The target is a ubiquitin-like protease family profile domain-containing protein from the fungus Mycena, and the chain shown may be one domain of it. Proteases of this family cut ubiquitin-like proteins from their partners or trim their precursors. Nothing described here has been made or tested in a laboratory: the structures are computed, and so are the effects on binding.

The site is mostly loop, with some strand and a little helix. It is rich in polar side chains, notably asparagines, serines and arginines, with a few hydrophobic and aromatic residues among them.

Target sequence: MAPESYPLIIAHYNLPNHGTRTEHWSLVALVDRKMGHVMEIAGNSNSYTYLPRQVRRFSQSKNLRGGYLVGFIAADQIKELEDSLRQVPVVRYDPSFDCQTWILDAVRFIKTARPECITEDTRESTIRRELDDEKERWNTGEDTVEERLFPS

The binder is a minibinder of 63 residues, and every substitution below is made in it.

Starting binder sequence: QELTPEEEEEMREVMSQIVIILEQNDGPDDIDEDDVEYYLSMFFPGNPFDIDDLLEYFKDFLR

Helix 1 of the binder supplies most of the modelled interface. Its Q24 is the busiest residue, hydrogen-bonding to the target's Y13 and R53 and lying against Y13, V55, R57, F58 and S61. Helix 2 adds M42 against the target's L51, and F43 against A42 and G43. Each variant is built from the incumbent, the best design so far, and replaces it only if it is predicted to bind better.

## Trial 1: R12H

R12, on helix 1, has only marginal contact with the target's N17 and H18. What happens when this long, charged side chain becomes a smaller histidine?

Predicted affinity is about level, and the incumbent stays. H12 has no lasting contact with the target. R12 had little contact to lose, which probably explains the small effect.

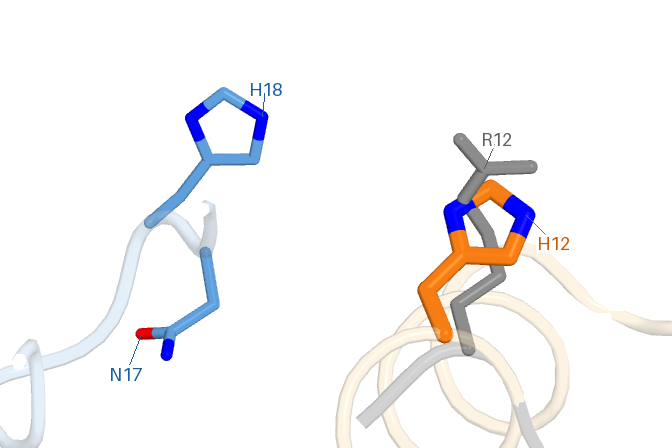
Close-up of R12H, with the old side chain in gray, the new one in orange, and the target's N17 and H18 in blue. Each close-up shows one of several predicted models, with close polar atoms joined by dashes; the text goes by what most predictions agree on, which may be fewer bonds.

## Trial 2: I21E

I21, on helix 1, rests against the target's R53. Glutamate carries a charge opposite to arginine's. Does I21E turn a greasy contact into a useful ionic one?

Predicted binding is far weaker, so the incumbent stays. E21 finds no stable partner, the whole pose shifts, and Q24 loses its hydrogen bond to the target's R53. The likely reason is that a charged side chain is a poor replacement for a hydrophobic one here, even with an arginine close by.

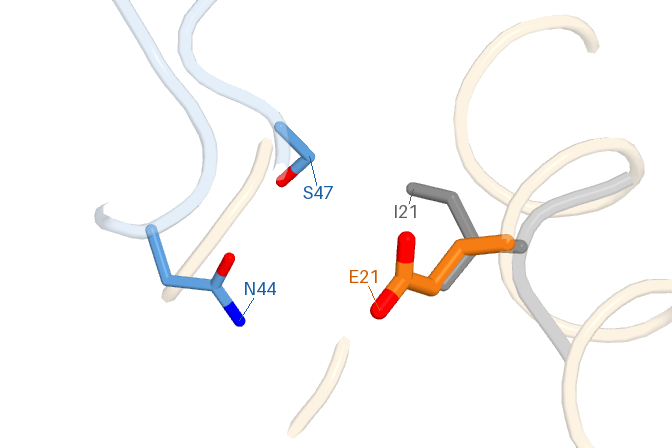
Close-up of I21E, with the old binder laid onto the new pose and the target's N44 and S47 drawn.

## Trial 3: E23L and D26L

E23 hydrogen-bonds to the target's S61 and to the backbone of K62. D26, further along helix 1, only grazes R57. Can two leucines replace these two acids?

The pair is expected to hurt badly, and the incumbent is kept. The model finds no reliable placement for the variant, so no new contacts can be read. Two charged residues become hydrophobic next to a polar, basic stretch of the target, which may be the trouble, but the trial cannot say which leucine matters more.

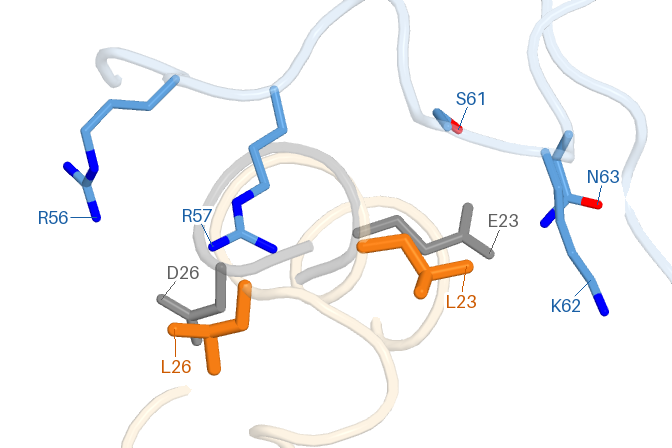
Close-up of E23L and D26L with the target's R56, R57, S61, K62 and N63.

## Trial 4: S16I

S16 lies against the target's P16, and its side chain hydrogen-bonds to that residue's backbone. Is the bond worth more than the extra hydrophobic surface of an isoleucine?

The two come out nearly equal in predicted affinity, and S16 remains in the incumbent. I16 touches both L15 and P16 of the target. The added hydrophobic contact plausibly makes up for the lost hydrogen bond.

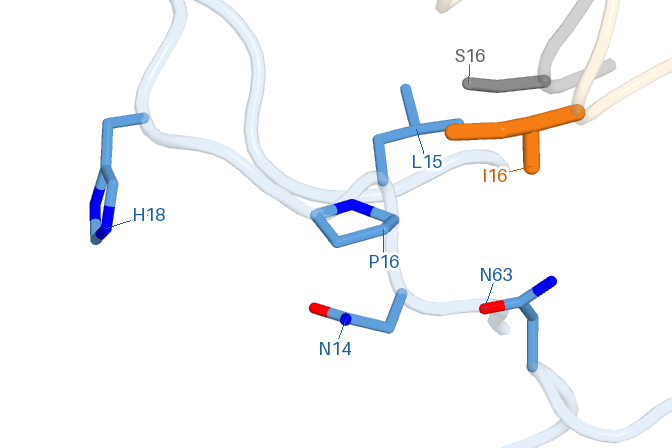
Close-up of S16I with the target's N14, L15, P16, H18 and N63.

## Trial 5: E23Y

E23 is substituted alone this time, so its bonds to the target's S61 and K62 are tested without a change at D26. Can a tyrosine stand in for it?

Predicted binding hardly moves, and the incumbent is unchanged. Y23 lies against the target's Q60 instead. Elsewhere, the binder's E10 gains a hydrogen bond to N44, while Q24 loses its contact with Y13 and P28 its contact with K62. Gains and losses seem to offset each other, so E23's polar contacts look replaceable.

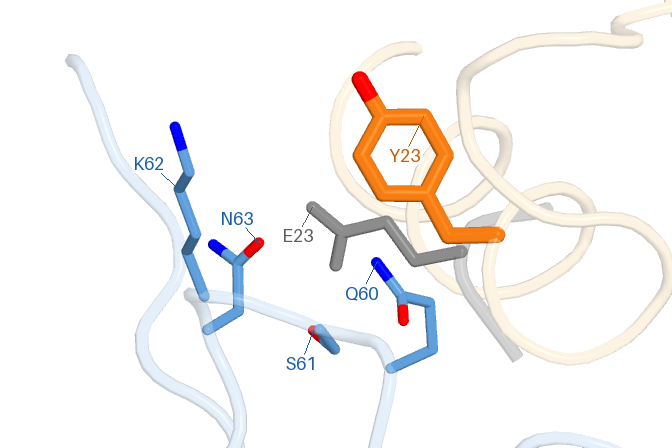
Close-up of E23Y with the target's Q60, S61, K62 and N63.

## Trial 6: I20Y

I20, on helix 1, sits against the target's Y13 and N63. Does a larger aromatic residue with a hydroxyl group do more there?

There is no real difference in predicted affinity, and I20 stays. Y20 itself gains a good deal: contact with the target's Y13, L15, H24 and E40, and hydrogen bonds to E40 and R53. However, E23 loses all its listed contacts with S61 and K62. The new contacts may simply be paid for by those lost nearby.

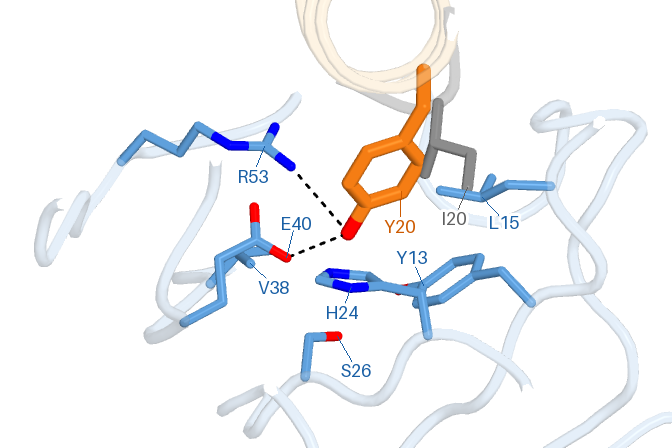
Close-up of I20Y with the target's Y13, L15, H24, S26, V38, E40 and R53.

## Trial 7: E23H

Position 23 again: E23 still bonds to the target's S61 and K62 in the incumbent. What does a histidine, smaller than tyrosine but also aromatic, do in its place?

The variant is predicted to bind about as well as the incumbent, which stays. H23 makes only slight contact with the target's R57, Q60, S61 and K62. Binder residue Q17 gains contact with G43, while S16 loses its bond to P16. As with tyrosine, losing E23's hydrogen bonds is not costly by itself.

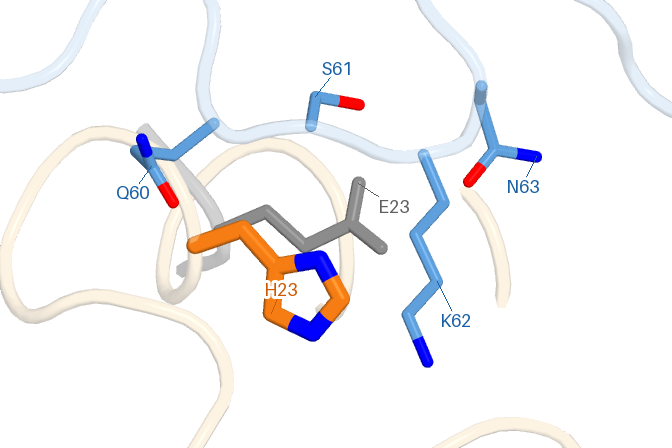
Close-up of E23H with the target's Q60, S61, K62 and N63.

## Trial 8: I21E and Y39L

I21 lies against the target's R53, and Y39, on helix 2, just reaches L51. With glutamate at 21 once more, does a leucine at 39 change the picture?

Predicted affinity falls sharply, and the incumbent holds. The modelled complex is too uncertain to give contacts for either new residue. I21E does similar damage alone, so it probably accounts for much of this; the share due to Y39L is unknown.

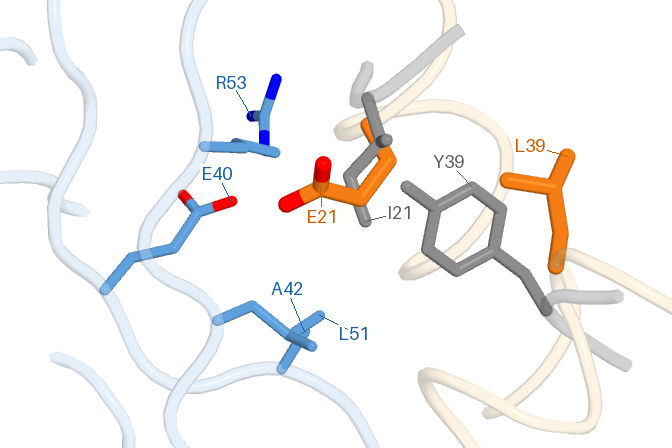
Close-up of I21E and Y39L, with the variant laid onto the earlier design's pose and the target's E40, A42, L51 and R53 drawn.

## Trial 9: Q24W

Q24 hydrogen-bonds to the target's Y13, R53 and the backbone of F58, and touches several more residues. Its own backbone also bonds to the backbones of R56 and R57. Can a bulky tryptophan fill this place?

This substitution is expected to hurt a great deal, so Q24 is retained. No trustworthy pose emerges. Tryptophan is much larger than glutamine and cannot reproduce its amide's hydrogen bonds, either of which could be to blame.

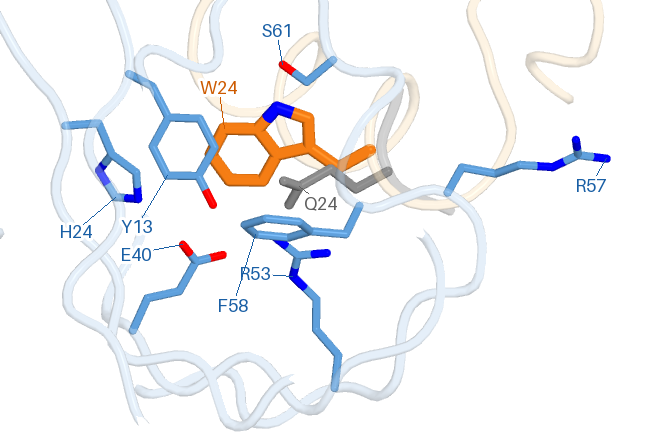
Close-up of Q24W, with the variant laid onto the earlier design's pose and the target's Y13, H24, E40, R53, R57, F58 and S61 drawn.

## Trial 10: R12H and D26T

R12 brushes the target's N17 and H18, and D26 brushes R57. Neither contact is substantial. Does changing both charged residues together matter?

By prediction, the variant and the incumbent are on a par, so neither substitution is carried forward. H12 still grazes N17, and T26 still grazes R57. Both positions have little contact before and after, which fits the small effect.

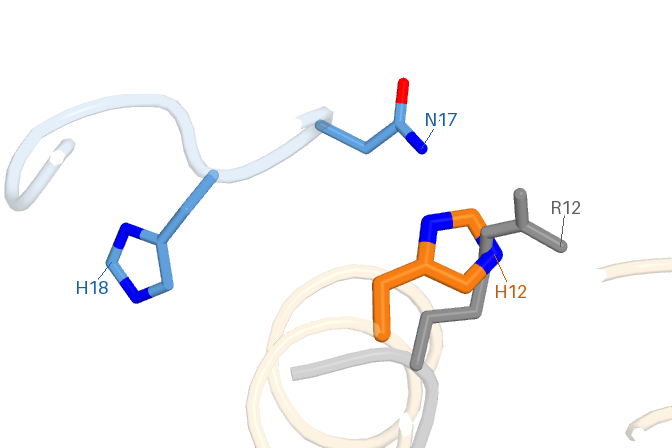
Close-up of R12H from this double variant, with the target's N17 and H18.

## Trial 11: E13Y

E13 lies against the target's H18 and forms a salt bridge with R21. Is that ionic pair worth more than what a tyrosine offers?

Predicted binding is stronger, and E13Y enters the incumbent. Y13 of the binder touches the target's L15, H18 and N44 and hydrogen-bonds to Y48. The binder's E10 also gains a hydrogen bond to N44, although S16 loses its bond to P16. An aromatic ring with a hydroxyl group probably suits this mixed patch better than a lone charge.

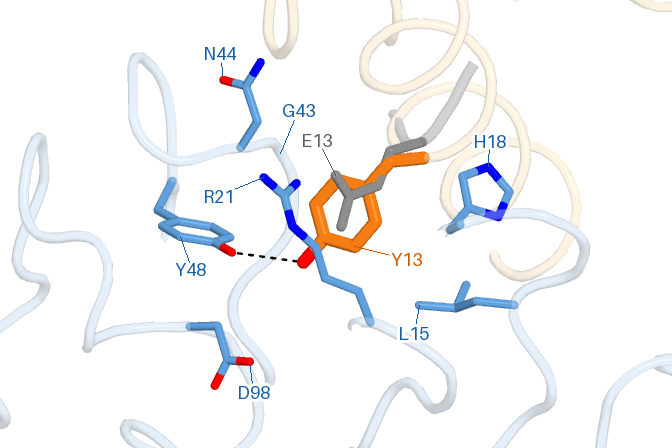
Close-up of E13Y with the target's L15, H18, R21, G43, N44, Y48 and D98.

## Trial 12: Y39F

Y39 has a slight contact with the target's L51. Does its hydroxyl group matter, given that phenylalanine differs only in lacking it?

Removing it leaves predicted affinity essentially unchanged, and Y39 stays. F39 keeps no lasting contact with the target. The hydroxyl group seems to contribute little here.

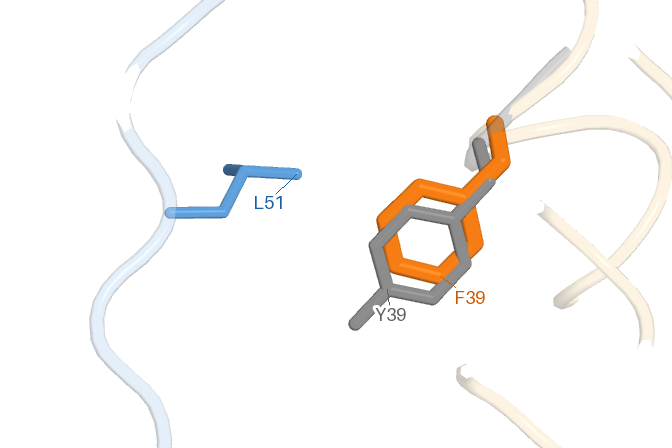
Close-up of Y39F with the target's L51.

## Trial 13: E10Y and N25Q

In the incumbent, E10 hydrogen-bonds to the target's N44, and N25 lightly touches R53, Q54, V55, R56 and R57. A tyrosine helps at 13; does one help at 10, alongside a longer amide at 25?

Predicted affinity is lower, and the incumbent remains. Y10 has no steady contact, and Q25 only skims R56 and R57. E23 gains a hydrogen bond to N63, evidently not enough to compensate. The lost bond to N44 is a plausible cause, but the two substitutions are not separated.

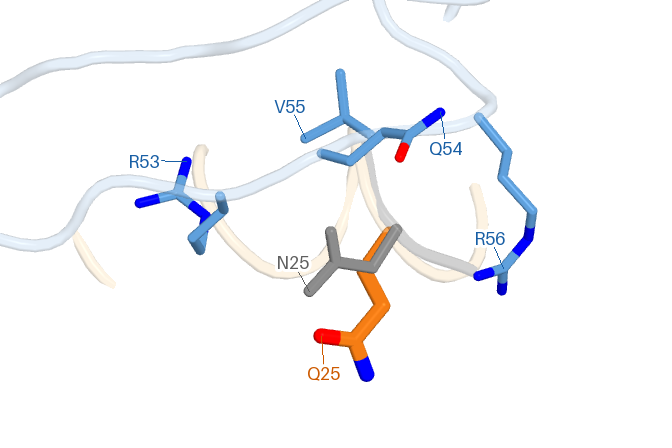
Close-up of N25Q with the target's R53, Q54, V55 and R56.

## Trial 14: E9R and P48K

E9 lightly touches the target's H18 and G19, while P48, in a binder loop, touches nothing lasting. Together the substitutions remove one negative charge and add two positive ones. Does that matter?

The pair is expected to help, and both substitutions join the incumbent. Yet R9 makes only slight contact with N17, H18 and G19, and K48 makes none that lasts. The contacts do not explain the gain, nor can it be assigned to either residue.

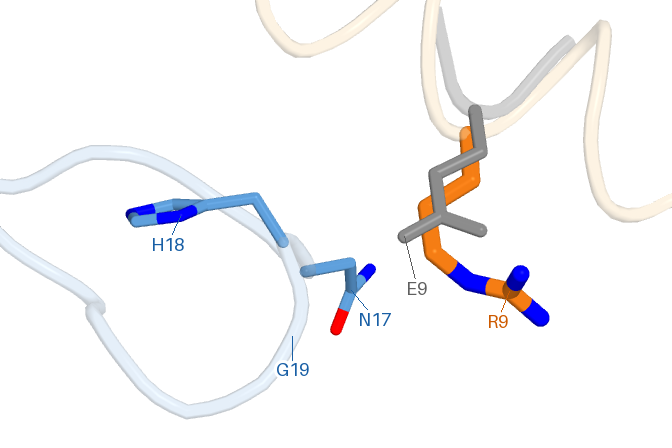
Close-up of E9R with the target's N17, H18 and G19.

## Trial 15: R12E and M42L

R12 now has no steady partner, while M42, on helix 2, lies against the target's T49 and L51. What follows from reversing the charge at 12 and putting a branched side chain at 42?

Nothing much, by prediction, and the incumbent stands. E12 skims N17, and L42 keeps its contact with L51 but not with T49. Leucine is hydrophobic like methionine, which probably preserves most of what matters at 42.

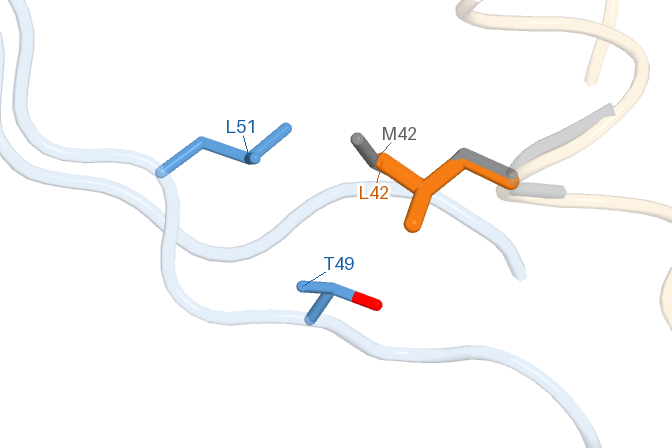
Close-up of M42L with the target's T49 and L51.

## Trial 16: F43L

F43 touches the target's A42, G43, S47 and L51, and its backbone hydrogen-bonds to S47. Is the aromatic ring needed?

Predicted binding is about as strong without it, and F43 stays in the incumbent. L43 still touches A42 and G43, and the backbone bond survives. P45 of the binder also picks up contact with S47. A smaller hydrophobic side chain seems to be enough.

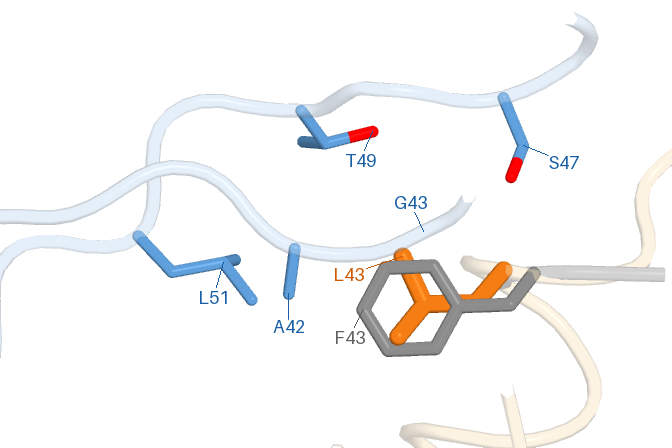
Close-up of F43L with the target's A42, G43, S47, T49 and L51.

## Trial 17: E10S and N25T

E10 hydrogen-bonds to the target's N44 and lies against it; N25 has light contacts around R53 to R57. Can two small hydroxyl-bearing residues take over?

The variant roughly ties with the incumbent, which is kept. S10 still hydrogen-bonds to N44, and T25 grazes R53, V55 and R57. Serine is short but polar, and keeping that bond may be why little is lost.

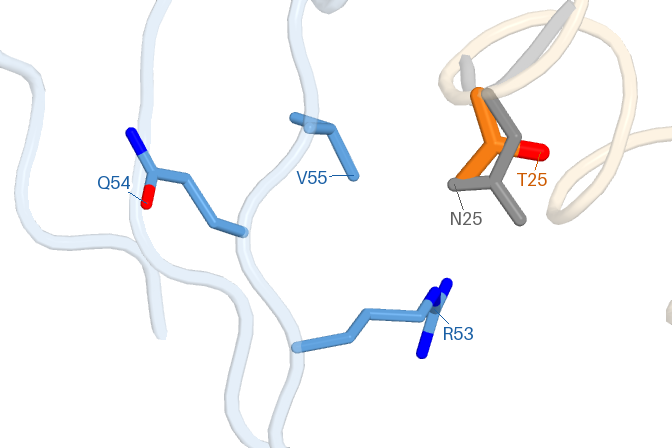
Close-up of N25T with the target's R53, Q54 and V55.

## Trial 18: E10A

Here E10 changes alone, and its hydrogen bond to the target's N44 is at stake. Does the design need a polar side chain at this position?

It appears so: predicted binding is weaker, and E10 is kept. A10 has no steady contact with the target. Alanine's side chain cannot hydrogen-bond, so the loss of the bond to N44 is the likely reason.

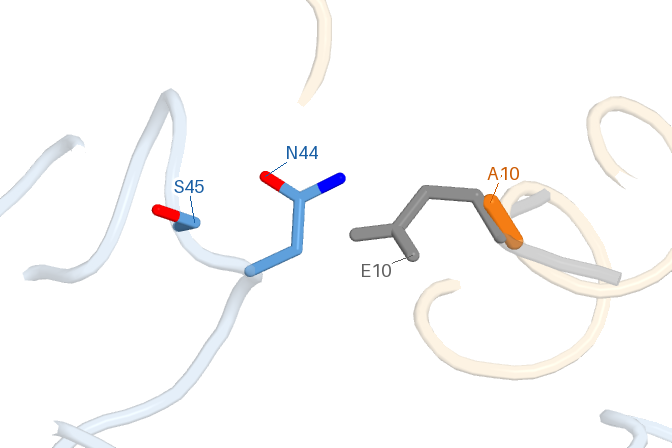
Close-up of E10A with the target's N44 and S45.

## Trial 19: M42L and F43L

M42 lies against the target's T49 and L51, and F43 against A42, G43, S47 and L51. Can helix 2 accept leucine at both positions at once?

It can, with no clear change in predicted affinity, so the incumbent is not replaced. L42 has slight contact with S47, T49 and L51. L43 keeps A42, G43 and L51, along with the backbone bond to S47. Hydrophobic character is preserved at both positions, which may be why they tolerate the change.

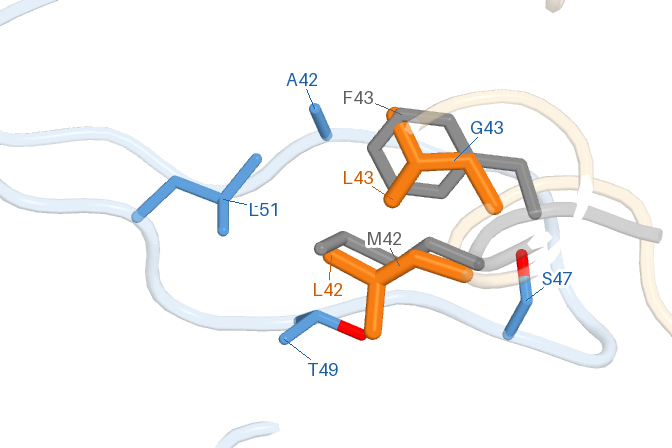
Close-up of M42L and F43L with the target's A42, G43, S47, T49 and L51.

## What this target wants

The overall best design is the start with E13Y, E9R and P48K, and its predicted binding is far stronger than the start's.

Final binder sequence: QELTPEEEREMRYVMSQIVIILEQNDGPDDIDEDDVEYYLSMFFPGNKFDIDDLLEYFKDFLR

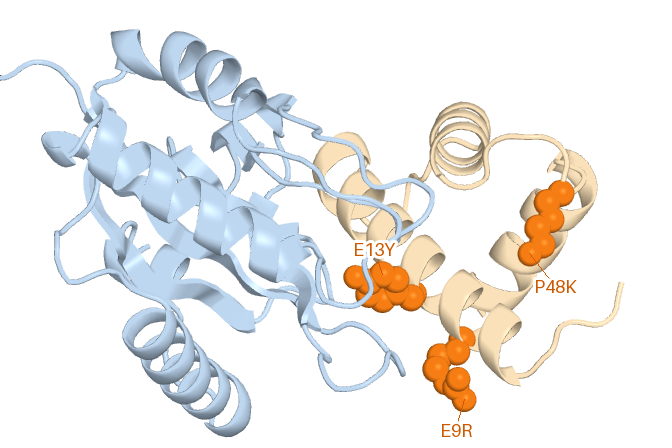
The whole final complex, with the target in pale blue, the binder in pale orange, and the side chains that differ from the start as orange spheres.

The predictions favor a first helix that mixes hydrophobic and polar side chains. At 21, they favor keeping the isoleucine against the target's R53 and avoiding glutamate. At 24, they favor glutamine, with its many hydrogen bonds, over a bulky tryptophan. At 13, tyrosine is preferred to glutamate, since it reaches L15, H18, N44 and Y48 of the target. Position 10 calls for a polar side chain that can bond to N44: glutamate does this, serine seems to manage it, and alanine does not.

Other positions are more forgiving. Position 23 accepts tyrosine or histidine, though leucine there, paired with leucine at 26, is best avoided. Position 16 takes serine or isoleucine, and 20 takes isoleucine or tyrosine. On helix 2, positions 42 and 43 need hydrophobic side chains, as far as the trials show, but leucine serves at both. Position 12 has little influence.

The charge change at 9 and 48 is favored only as a pair, and its cause remains open. The broader lesson is that a new contact is not a gain in itself: at 20 and 23, contacts won in one place come with contacts lost in another.